How does a protein grip a surface that offers few charges to pair with? This site on bacterial thioredoxin is made largely of nonpolar side chains and exposed backbone, so a binder must cover the greasy parts without stranding polar groups away from water. The binder here is a 115-residue nanobody. All structures and changes in binding come from a computer model that evaluates predicted interfaces; none is measured.

Target sequence: MATTFTDQNFKEETQTGNVVIDMYADWCGPCKMMAPIYDELAAKHEGKVKMGKLNVDENNQTPEMFGVTGIPTIVFLKDGQPVGQVVGFQSKDALEGKLKEYFGV

Starting nanobody: QVQLQESGGGLVQAGGSLRLSCAVSGIIGVPDYTYWYRQAPGKQRELVAIILSDGSTYYADSAKGRFTISRDNTKNTVYLQMDNLKPEDTAVYYCNAFDGGREYWGQGTQVTVSS

Modelled complex:
């Protein structure tokens, strides 16, 4: 299940391990269409990768930290450090490929 | 300069069909993805369908089984085939492209489905 990230919990929740953040908004059609794909992958990789989501309309500090200018944006962190970022709708295969590339899973 | 040009809208009776076209220019190759939104009067816009550069397609529940998105790479044109149209499909349909982290909008084409 995808974790809910906010400006308040982001630092504590993302300091260690393999973390993925889906930055989205409720008005974003491609974000909504990607959500079931993202949720499936979050369940599949539970215990190995912490996959969570952050609503950019409710949380504006974290997207600014990563220079997010378009949504959806998916940020990949390893032990608190950015290792990659993709912008726009991603297929299941594309997301799996990034998880394998960055995290070996 | 990227341009998207929709065409194919119009008035059609319920149960009928229309094919919308979206001609894309100003992008080298195919966009990362191309998609159709629609917006009915007084309603929020809703995504209808997406086609990715690799040809994969995704549909909103409201479009599944009735609408088909496709692309002709030789014309750099994306289509939305709309079958079994219903009055609730009445909306302005917008073609959009996403490429290189940027989103581009078409001007929209009106589809009106009469009972």
């Amino acid at each position: 299940m995808a974790t809910t990230f906010t400006d308040q919990n982001f630092k504590e929740e993302t300091q260690t391990g393999n973390v993925v953040i889906d930055m989205y908004a409720d008005w974003c059609g491609p974000c909504k269409m990607m959500a079931p794909i993202y949720d499936e992958l979050a369940a599949k990789h539970e215990g190995k990768v912490k996959m969570g989501k952050l609503n950019v309309d409710e949380n504006n500090q974290t997207p600014e930290m990563f220079g997010v200018t378009g949504i959806p944006t998916i940020v990949f962190l390893k032990d608190g450090q950015p290792v990659g970022q993709v912008v726009g709708f991603q297929s299941k295969d594309a997301l799996e490929g990034k998880l394998k590339e960055y995290f070996g899973v | 300069q990227v341009q998207l040009q929709e065409s194919g809208g119009g008035l059609v009776q319920a149960g009928g069909s229309l094919r919308l076209s979206c001609a894309v220019s100003g992008i080298i190759g195919v966009p990362d993805y191309t998609y159709w939104y629609r917006q009915a009067p007084g309603k929020q816009r809703e995504l209808v369908a997406i086609i990715l550069s690799d040809g994969s397609t995704y549909y909103a529940d409201s479009a599944k089984g009735r609408f088909t998105i496709s692309r002709d790479n030789t014309k750099n044109t994306v289509y939305l085939q709309m079958d079994n149209l219903k009055p609730e499909d009445t909306a302005v349909y917008y073609c959009n492209a996403f490429d290189g982290g940027r989103e581009y909008w078409g001007q929209g084409t009106q589809v009106t489905v009469s009972s």

Numbering runs sequentially along each chain, without an antibody numbering scheme. On the target, the site comprises helical residues G29, P30 and M33, strand residue V87, and loop residues T69 to I71 and G88 to S91. Each candidate adds one mutation to the current lead, which at first is the starting nanobody.

## Tryptophan at 98

The binder's F98, in CDR3, packs against target V87 and G88. What does F98W, with its larger ring system, do here?

The candidate is predicted to bind much more weakly. It has no reliable placement on the target, so new contacts cannot be read. The indole may be too bulky to lie close to the backbone at G88.

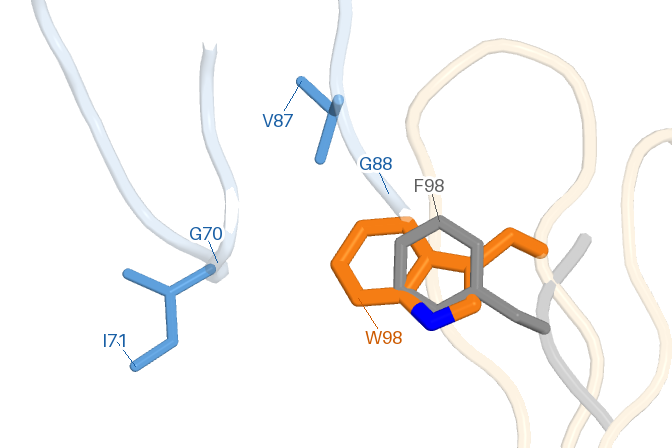
F98W near target G70, I71, V87 and G88, with the old side chain gray, the new one orange and target residues blue. Dashes in these pictures mark polar contacts in a single prediction; some don't hold up in repeat predictions, and the text doesn't count them.

## Asparagine at 100

G100, also in the binder's CDR3, makes no consistent contact with the target. Does adding an amide through G100N matter?

Predicted binding is essentially unchanged, and the current lead stays. N100 finds no lasting partner either, which suggests that this position lies outside the interface.

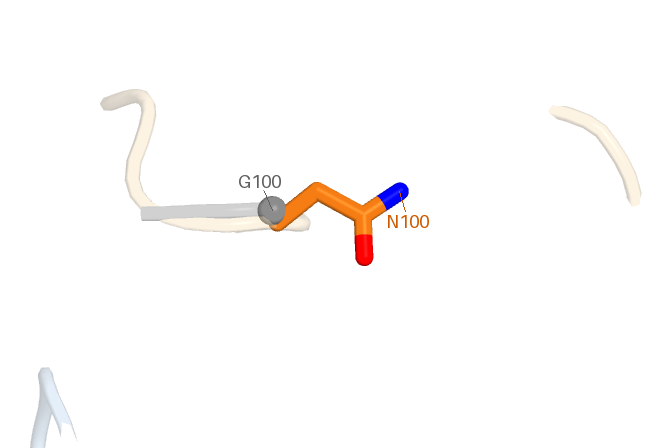
G100N, with no target residue near enough to draw.

## Histidine at 33

In CDR1, the binder's Y33 rests on target G88 and F89 and hydrogen-bonds to the F89 backbone. How does the smaller polar ring of Y33H compare?

The modelled interface deteriorates, and the binding arrangement becomes uncertain. Histidine can form hydrogen bonds, but its short, rigid side chain may not bring a polar atom to the right spot.

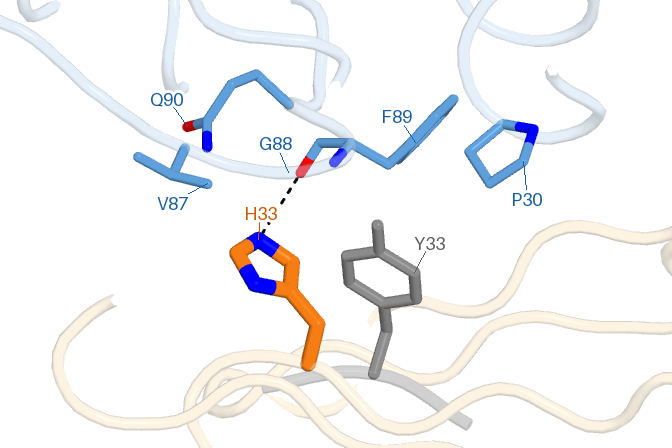
Y33H beside target P30, V87, G88, F89 and Q90.

## Isoleucine at 58

The binder's Y58, in CDR2, lies against target M33 and F89. What happens when Y58I trades its ring for a branched hydrocarbon?

This mutation is expected to hurt badly. The model cannot settle on a complex, perhaps because isoleucine lacks the reach and flat face to cover both target side chains.

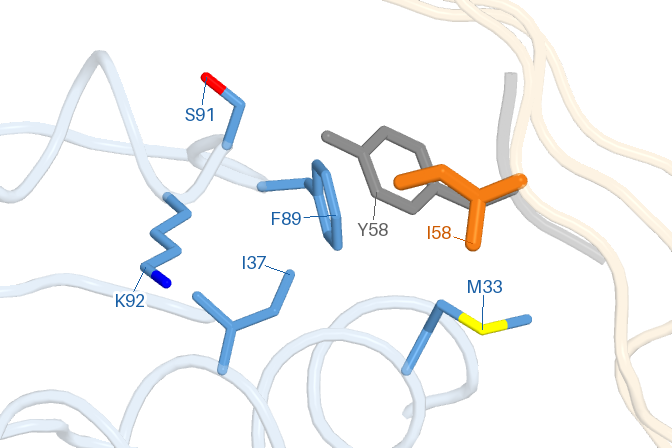
Y58I with target M33, I37, F89, S91 and K92.

## Tyrosine at 98

F98Y keeps the binder ring that meets target V87 and G88 and adds a hydroxyl. What is the effect of that one oxygen?

Predicted binding falls sharply, and no dependable docking emerges. The hydroxyl may crowd the site or lose its water without gaining a partner.

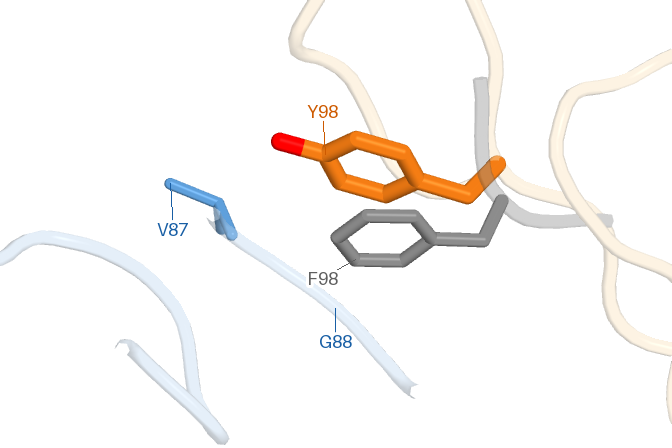
F98Y laid onto the earlier design's pose, near target V87 and G88.

## Lysine at 58

Y58K puts a long, flexible, positively charged side chain where the binder's tyrosine touches target M33 and F89. How does it fare?

The candidate is predicted to bind far more weakly, with its position on the target unresolved. Lysine has length, but it probably replaces little of the ring's packing, and neither target residue can balance its charge.

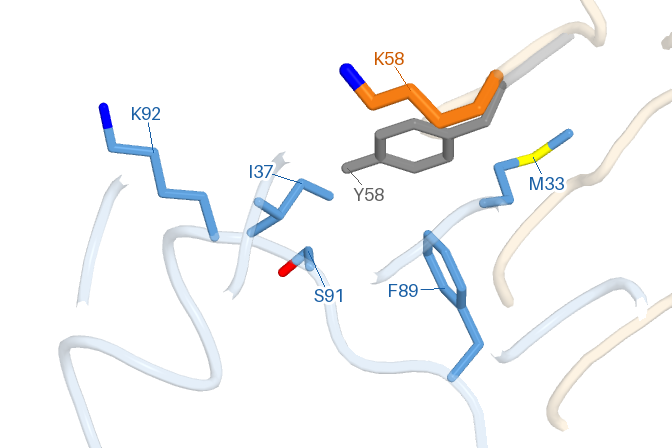
Y58K laid onto the earlier design's pose, with target M33, I37, F89, S91 and K92.

## Phenylalanine at 59

The binder's Y59, in CDR2, only grazes target M33. Does removing its hydroxyl with Y59F make a difference?

The mutation is expected to hurt, and it leaves the placement in doubt. So faint a contact does not explain the loss; the hydroxyl might instead support the nanobody's own structure.

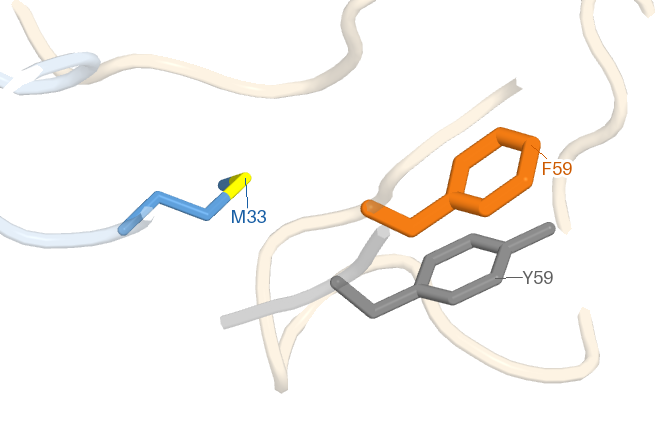
Y59F and target M33.

## Leucine at 58

Leucine is nonpolar and branches farther from the backbone than isoleucine. How does Y58L serve where the binder's Y58 meets target M33 and F89?

The modelled interface deteriorates severely, with no trustworthy arrangement to inspect. Taken with isoleucine, this suggests that hydrophobicity alone cannot replace tyrosine's shape.

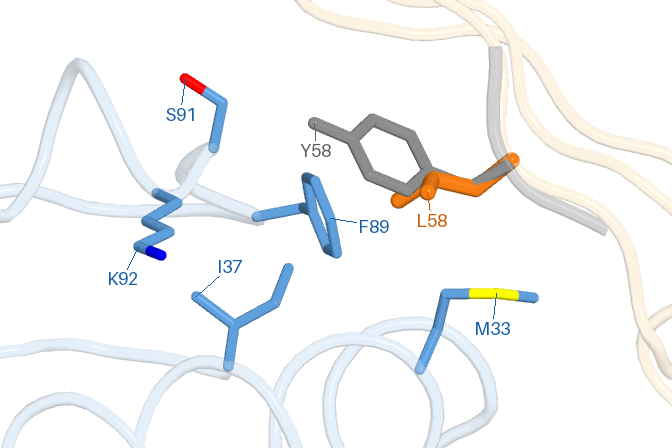
Y58L among target M33, I37, F89, S91 and K92.

## Arginine at 35

Y35, in the binder's CDR1, sits against target P30. What follows when Y35R brings in a flat, charged guanidinium group?

Much weaker binding is predicted, and the model finds no convincing fit. Aromatic rings stack well on proline, whereas arginine probably brings a charge that this patch cannot satisfy.

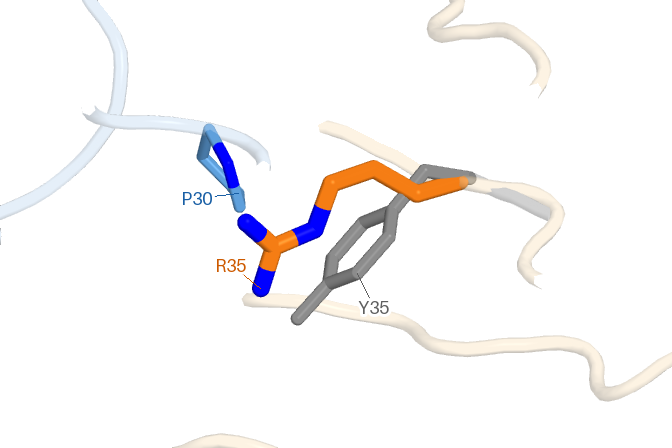
Y35R laid onto the earlier design's pose, next to target P30.

## Aspartate at 34

The binder's T34 lies between Y33 and Y35 in CDR1 but has no steady partner on the target. What does the negative charge of T34D do?

The candidate is predicted to bind much more tightly and becomes the current lead, so D34 is carried forward. D34 has no persistent target contact either, leaving the gain unexplained by contacts. One possibility is that it alters how CDR1 presents the neighbouring side chains.

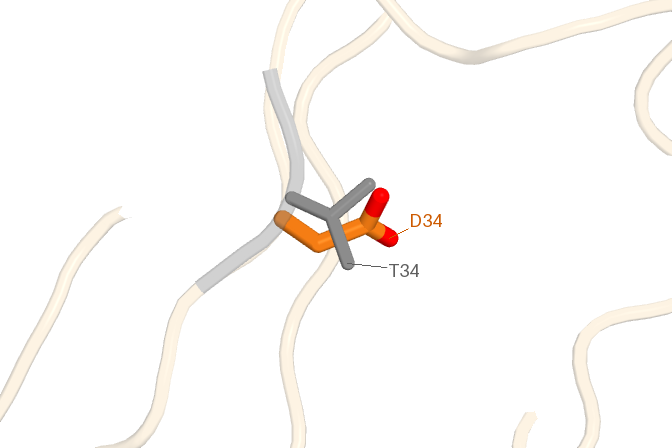
T34D, with no target residue within drawing range.

## Tryptophan at 98, with D34

In the current lead, the binder's F98 still lies on target V87 and G88. How does F98W behave in this new background?

Again the mutation is expected to hurt greatly. This time its contacts can be read: W98 touches G88 but loses V87. The larger ring apparently cannot sit as phenylalanine does.

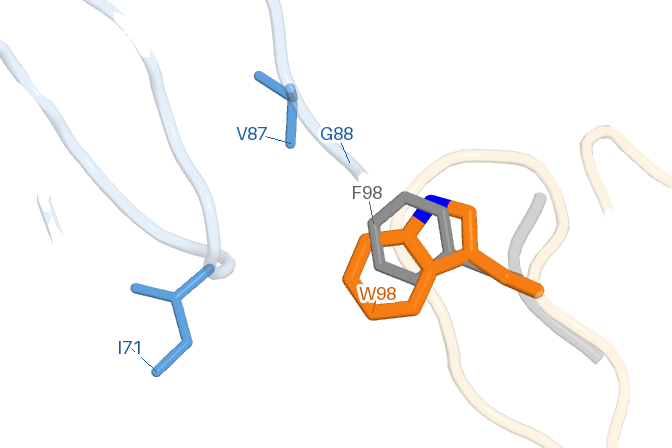
F98W in the D34 background, near target I71, V87 and G88.

## Histidine at 50

I50, in the binder's CDR2, nestles among target P30, M33 and F89. What comes of placing an imidazole there with I50H?

The modelled interface deteriorates markedly, and the complex is no longer well defined. All these target side chains are nonpolar, so histidine's nitrogens would probably be buried without hydrogen-bond partners.

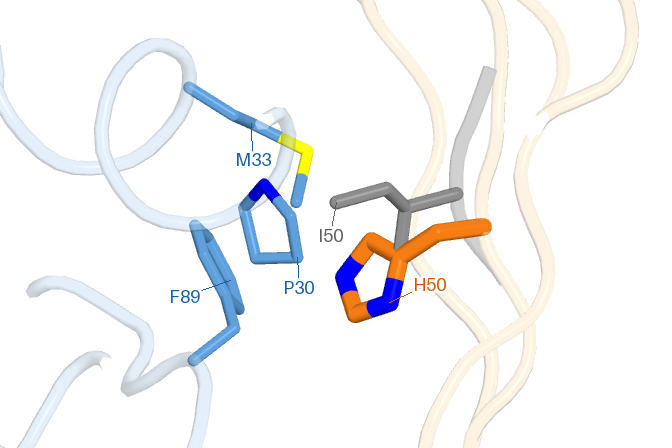
I50H with target P30, M33 and F89.

## Threonine at 52

The binder's L52, in CDR2, leans on target F89. How does the shorter, more polar side chain of L52T perform?

This candidate is predicted to bind far more weakly and cannot be placed with confidence. Threonine likely offers too little nonpolar surface to cover the F89 ring.

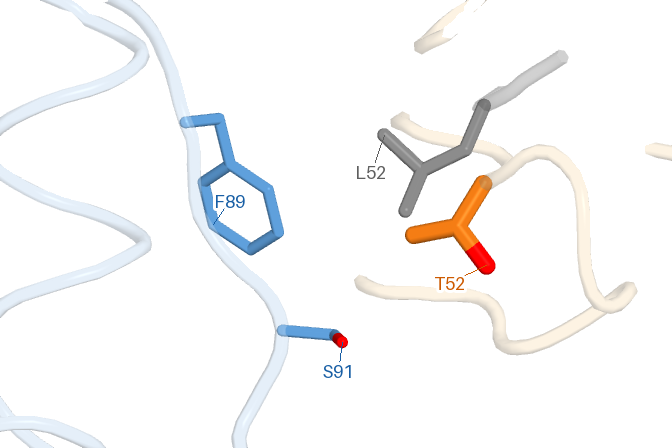
L52T near target F89 and S91.

## Lysine at 52

L52K swaps the binder leucine touching target F89 for a longer chain ending in an amine. What does that change bring?

A large loss of binding is predicted, again without a settled docking. With both threonine and lysine faring poorly, the position seems to need compact nonpolar bulk.

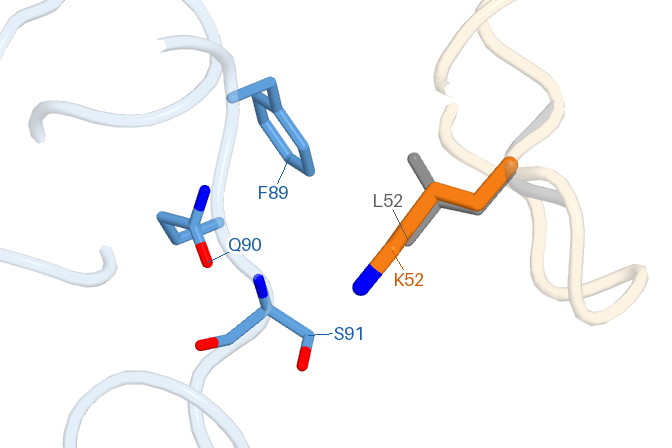
L52K laid onto the earlier design's pose, beside target F89, Q90 and S91.

## Proline at 101

G101, in the binder's CDR3, brushes target G70 and V87. What happens when G101P stiffens the loop?

The modelled interface deteriorates greatly, and P101 keeps no regular contact with the target. The lost contacts seem too slight to account for this. Proline may rule out a backbone shape that glycine allows, disturbing the loop that carries F98.

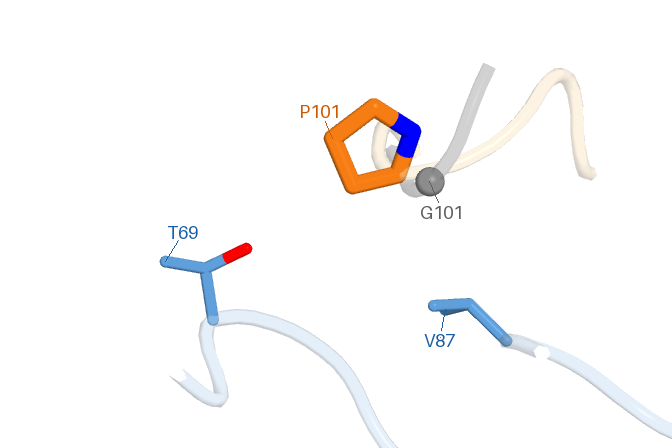
G101P near target T69 and V87.

## Tryptophan at 58

In the current lead, the binder's Y58 touches target I37 as well as M33 and F89. How does Y58W, a broader aromatic, suit this patch?

The mutation is expected to hurt severely, and the binding mode becomes unclear. Aromatic character alone is apparently insufficient. Given the results for isoleucine, lysine and leucine, tyrosine's particular dimensions, and possibly its hydroxyl, seem to matter.

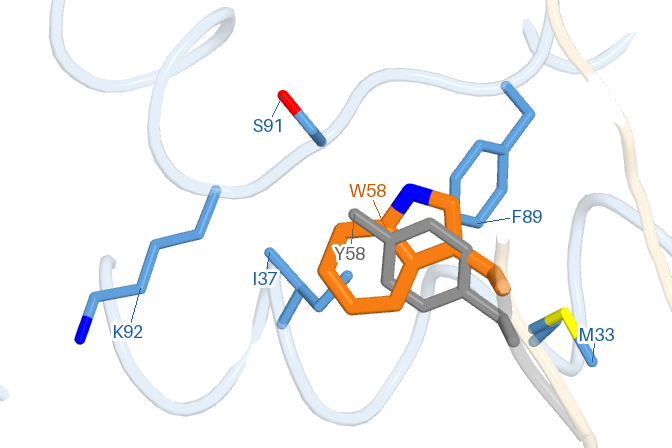
Y58W against target M33, I37, F89, S91 and K92.

## Leucine at 33

The binder's Y33 now contacts target P30, G88 and F89 and retains its hydrogen bond to the F89 backbone. What does the purely nonpolar Y33L do?

The candidate is predicted to bind much more weakly, with no clear seat on the target. Leucine's side chain cannot hydrogen-bond, so it probably leaves the target's backbone unpartnered.

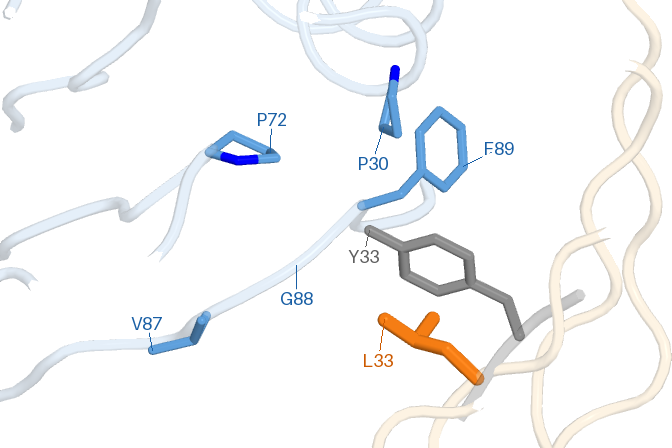
Y33L with target P30, P72, V87, G88 and F89.

## Glutamine at 33

Y33Q replaces the same binder tyrosine, which covers target P30, G88 and F89 and bonds to the F89 backbone, with a flexible amide. How does the interface respond?

The modelled interface improves, and this candidate becomes the current lead, keeping both Q33 and D34. Q33 hydrogen-bonds to the backbone of target V87 and F89 and still rests on G88, though no longer on P30 or F89. An amide can donate and accept at once, and it probably reaches backbone groups that histidine meets poorly and leucine cannot bond to.

The neighbours adjust too. Binder Y35 gains packing on target F89 and a hydrogen bond to its backbone. Binder Y37 gives up its packing and backbone hydrogen bond at target G29 and contacts P30 instead, while binder I50 loses P30. The gain may reflect this whole rearrangement.

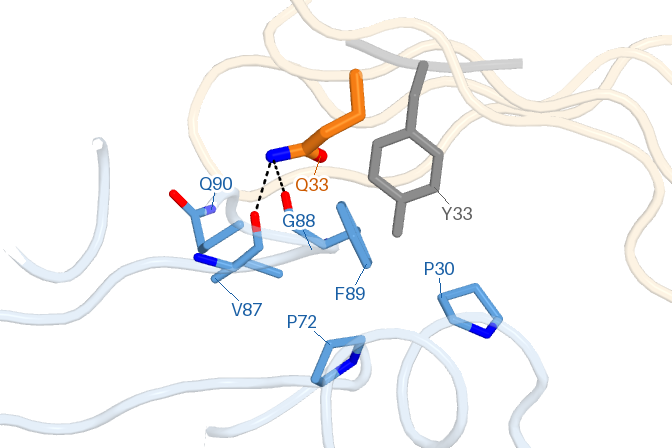
Y33Q among target P30, P72, V87, G88, F89 and Q90.

## Leucine at 98

In the current lead, the binder's F98 spans target G70, V87 and G88. What is the effect of F98L, which is smaller but still nonpolar?

Predicted binding drops steeply, so the current lead stands. L98 retains only V87. Binder Q33 picks up packing on target F89 but loses its bond to the V87 backbone, and binder Y35 loses its packing on F89. A flat phenyl ring seems to fit over these glycines and help hold the neighbouring contacts in place.

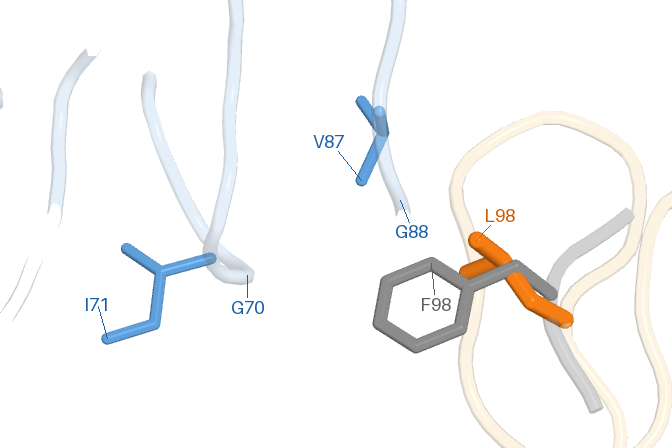
F98L near target G70, I71, V87 and G88.

## What the target asks for

The best design overall carries Y33Q and T34D. It is predicted to bind much more tightly than the starting nanobody, with moderate confidence in the modelled interface.

Final nanobody: QVQLQESGGGLVQAGGSLRLSCAVSGIIGVPDQDYWYRQAPGKQRELVAIILSDGSTYYADSAKGRFTISRDNTKNTVYLQMDNLKPEDTAVYYCNAFDGGREYWGQGTQVTVSS

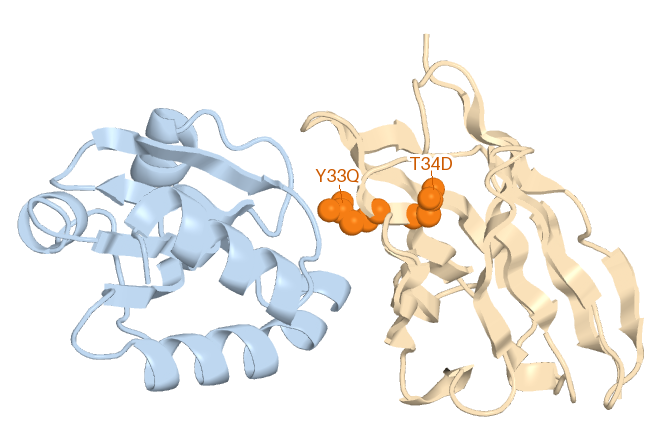
The final complex, with the target pale blue, the binder pale orange and the side chains that differ from the start as orange spheres.

The predictions favor close nonpolar cover over target P30, M33 and F89. On the binder, this means aliphatic side chains at I50 and L52 and tyrosines at Y35 and Y58. Framework residues Y37 and L47 add contacts around target P30, though neither is varied here. Over target G70, V87 and G88, the preferred side chain is the plain phenyl ring of binder F98.

Polar groups are favored where they can pair with the target's backbone, as binder Q33 does at V87 and F89 and binder Y35 does at F89. Away from the main contacts, the predictions favor aspartate at binder position 34, for reasons that remain unclear, along with keeping Y59 and G101. Position 100 tolerates asparagine.

The predictions argue against charged or polar replacements at binder positions 50 and 52, arginine at 35, histidine or leucine at 33, and proline at 101. They also discourage changing the rings at 58 and 98, where larger and smaller side chains alike are expected to weaken binding.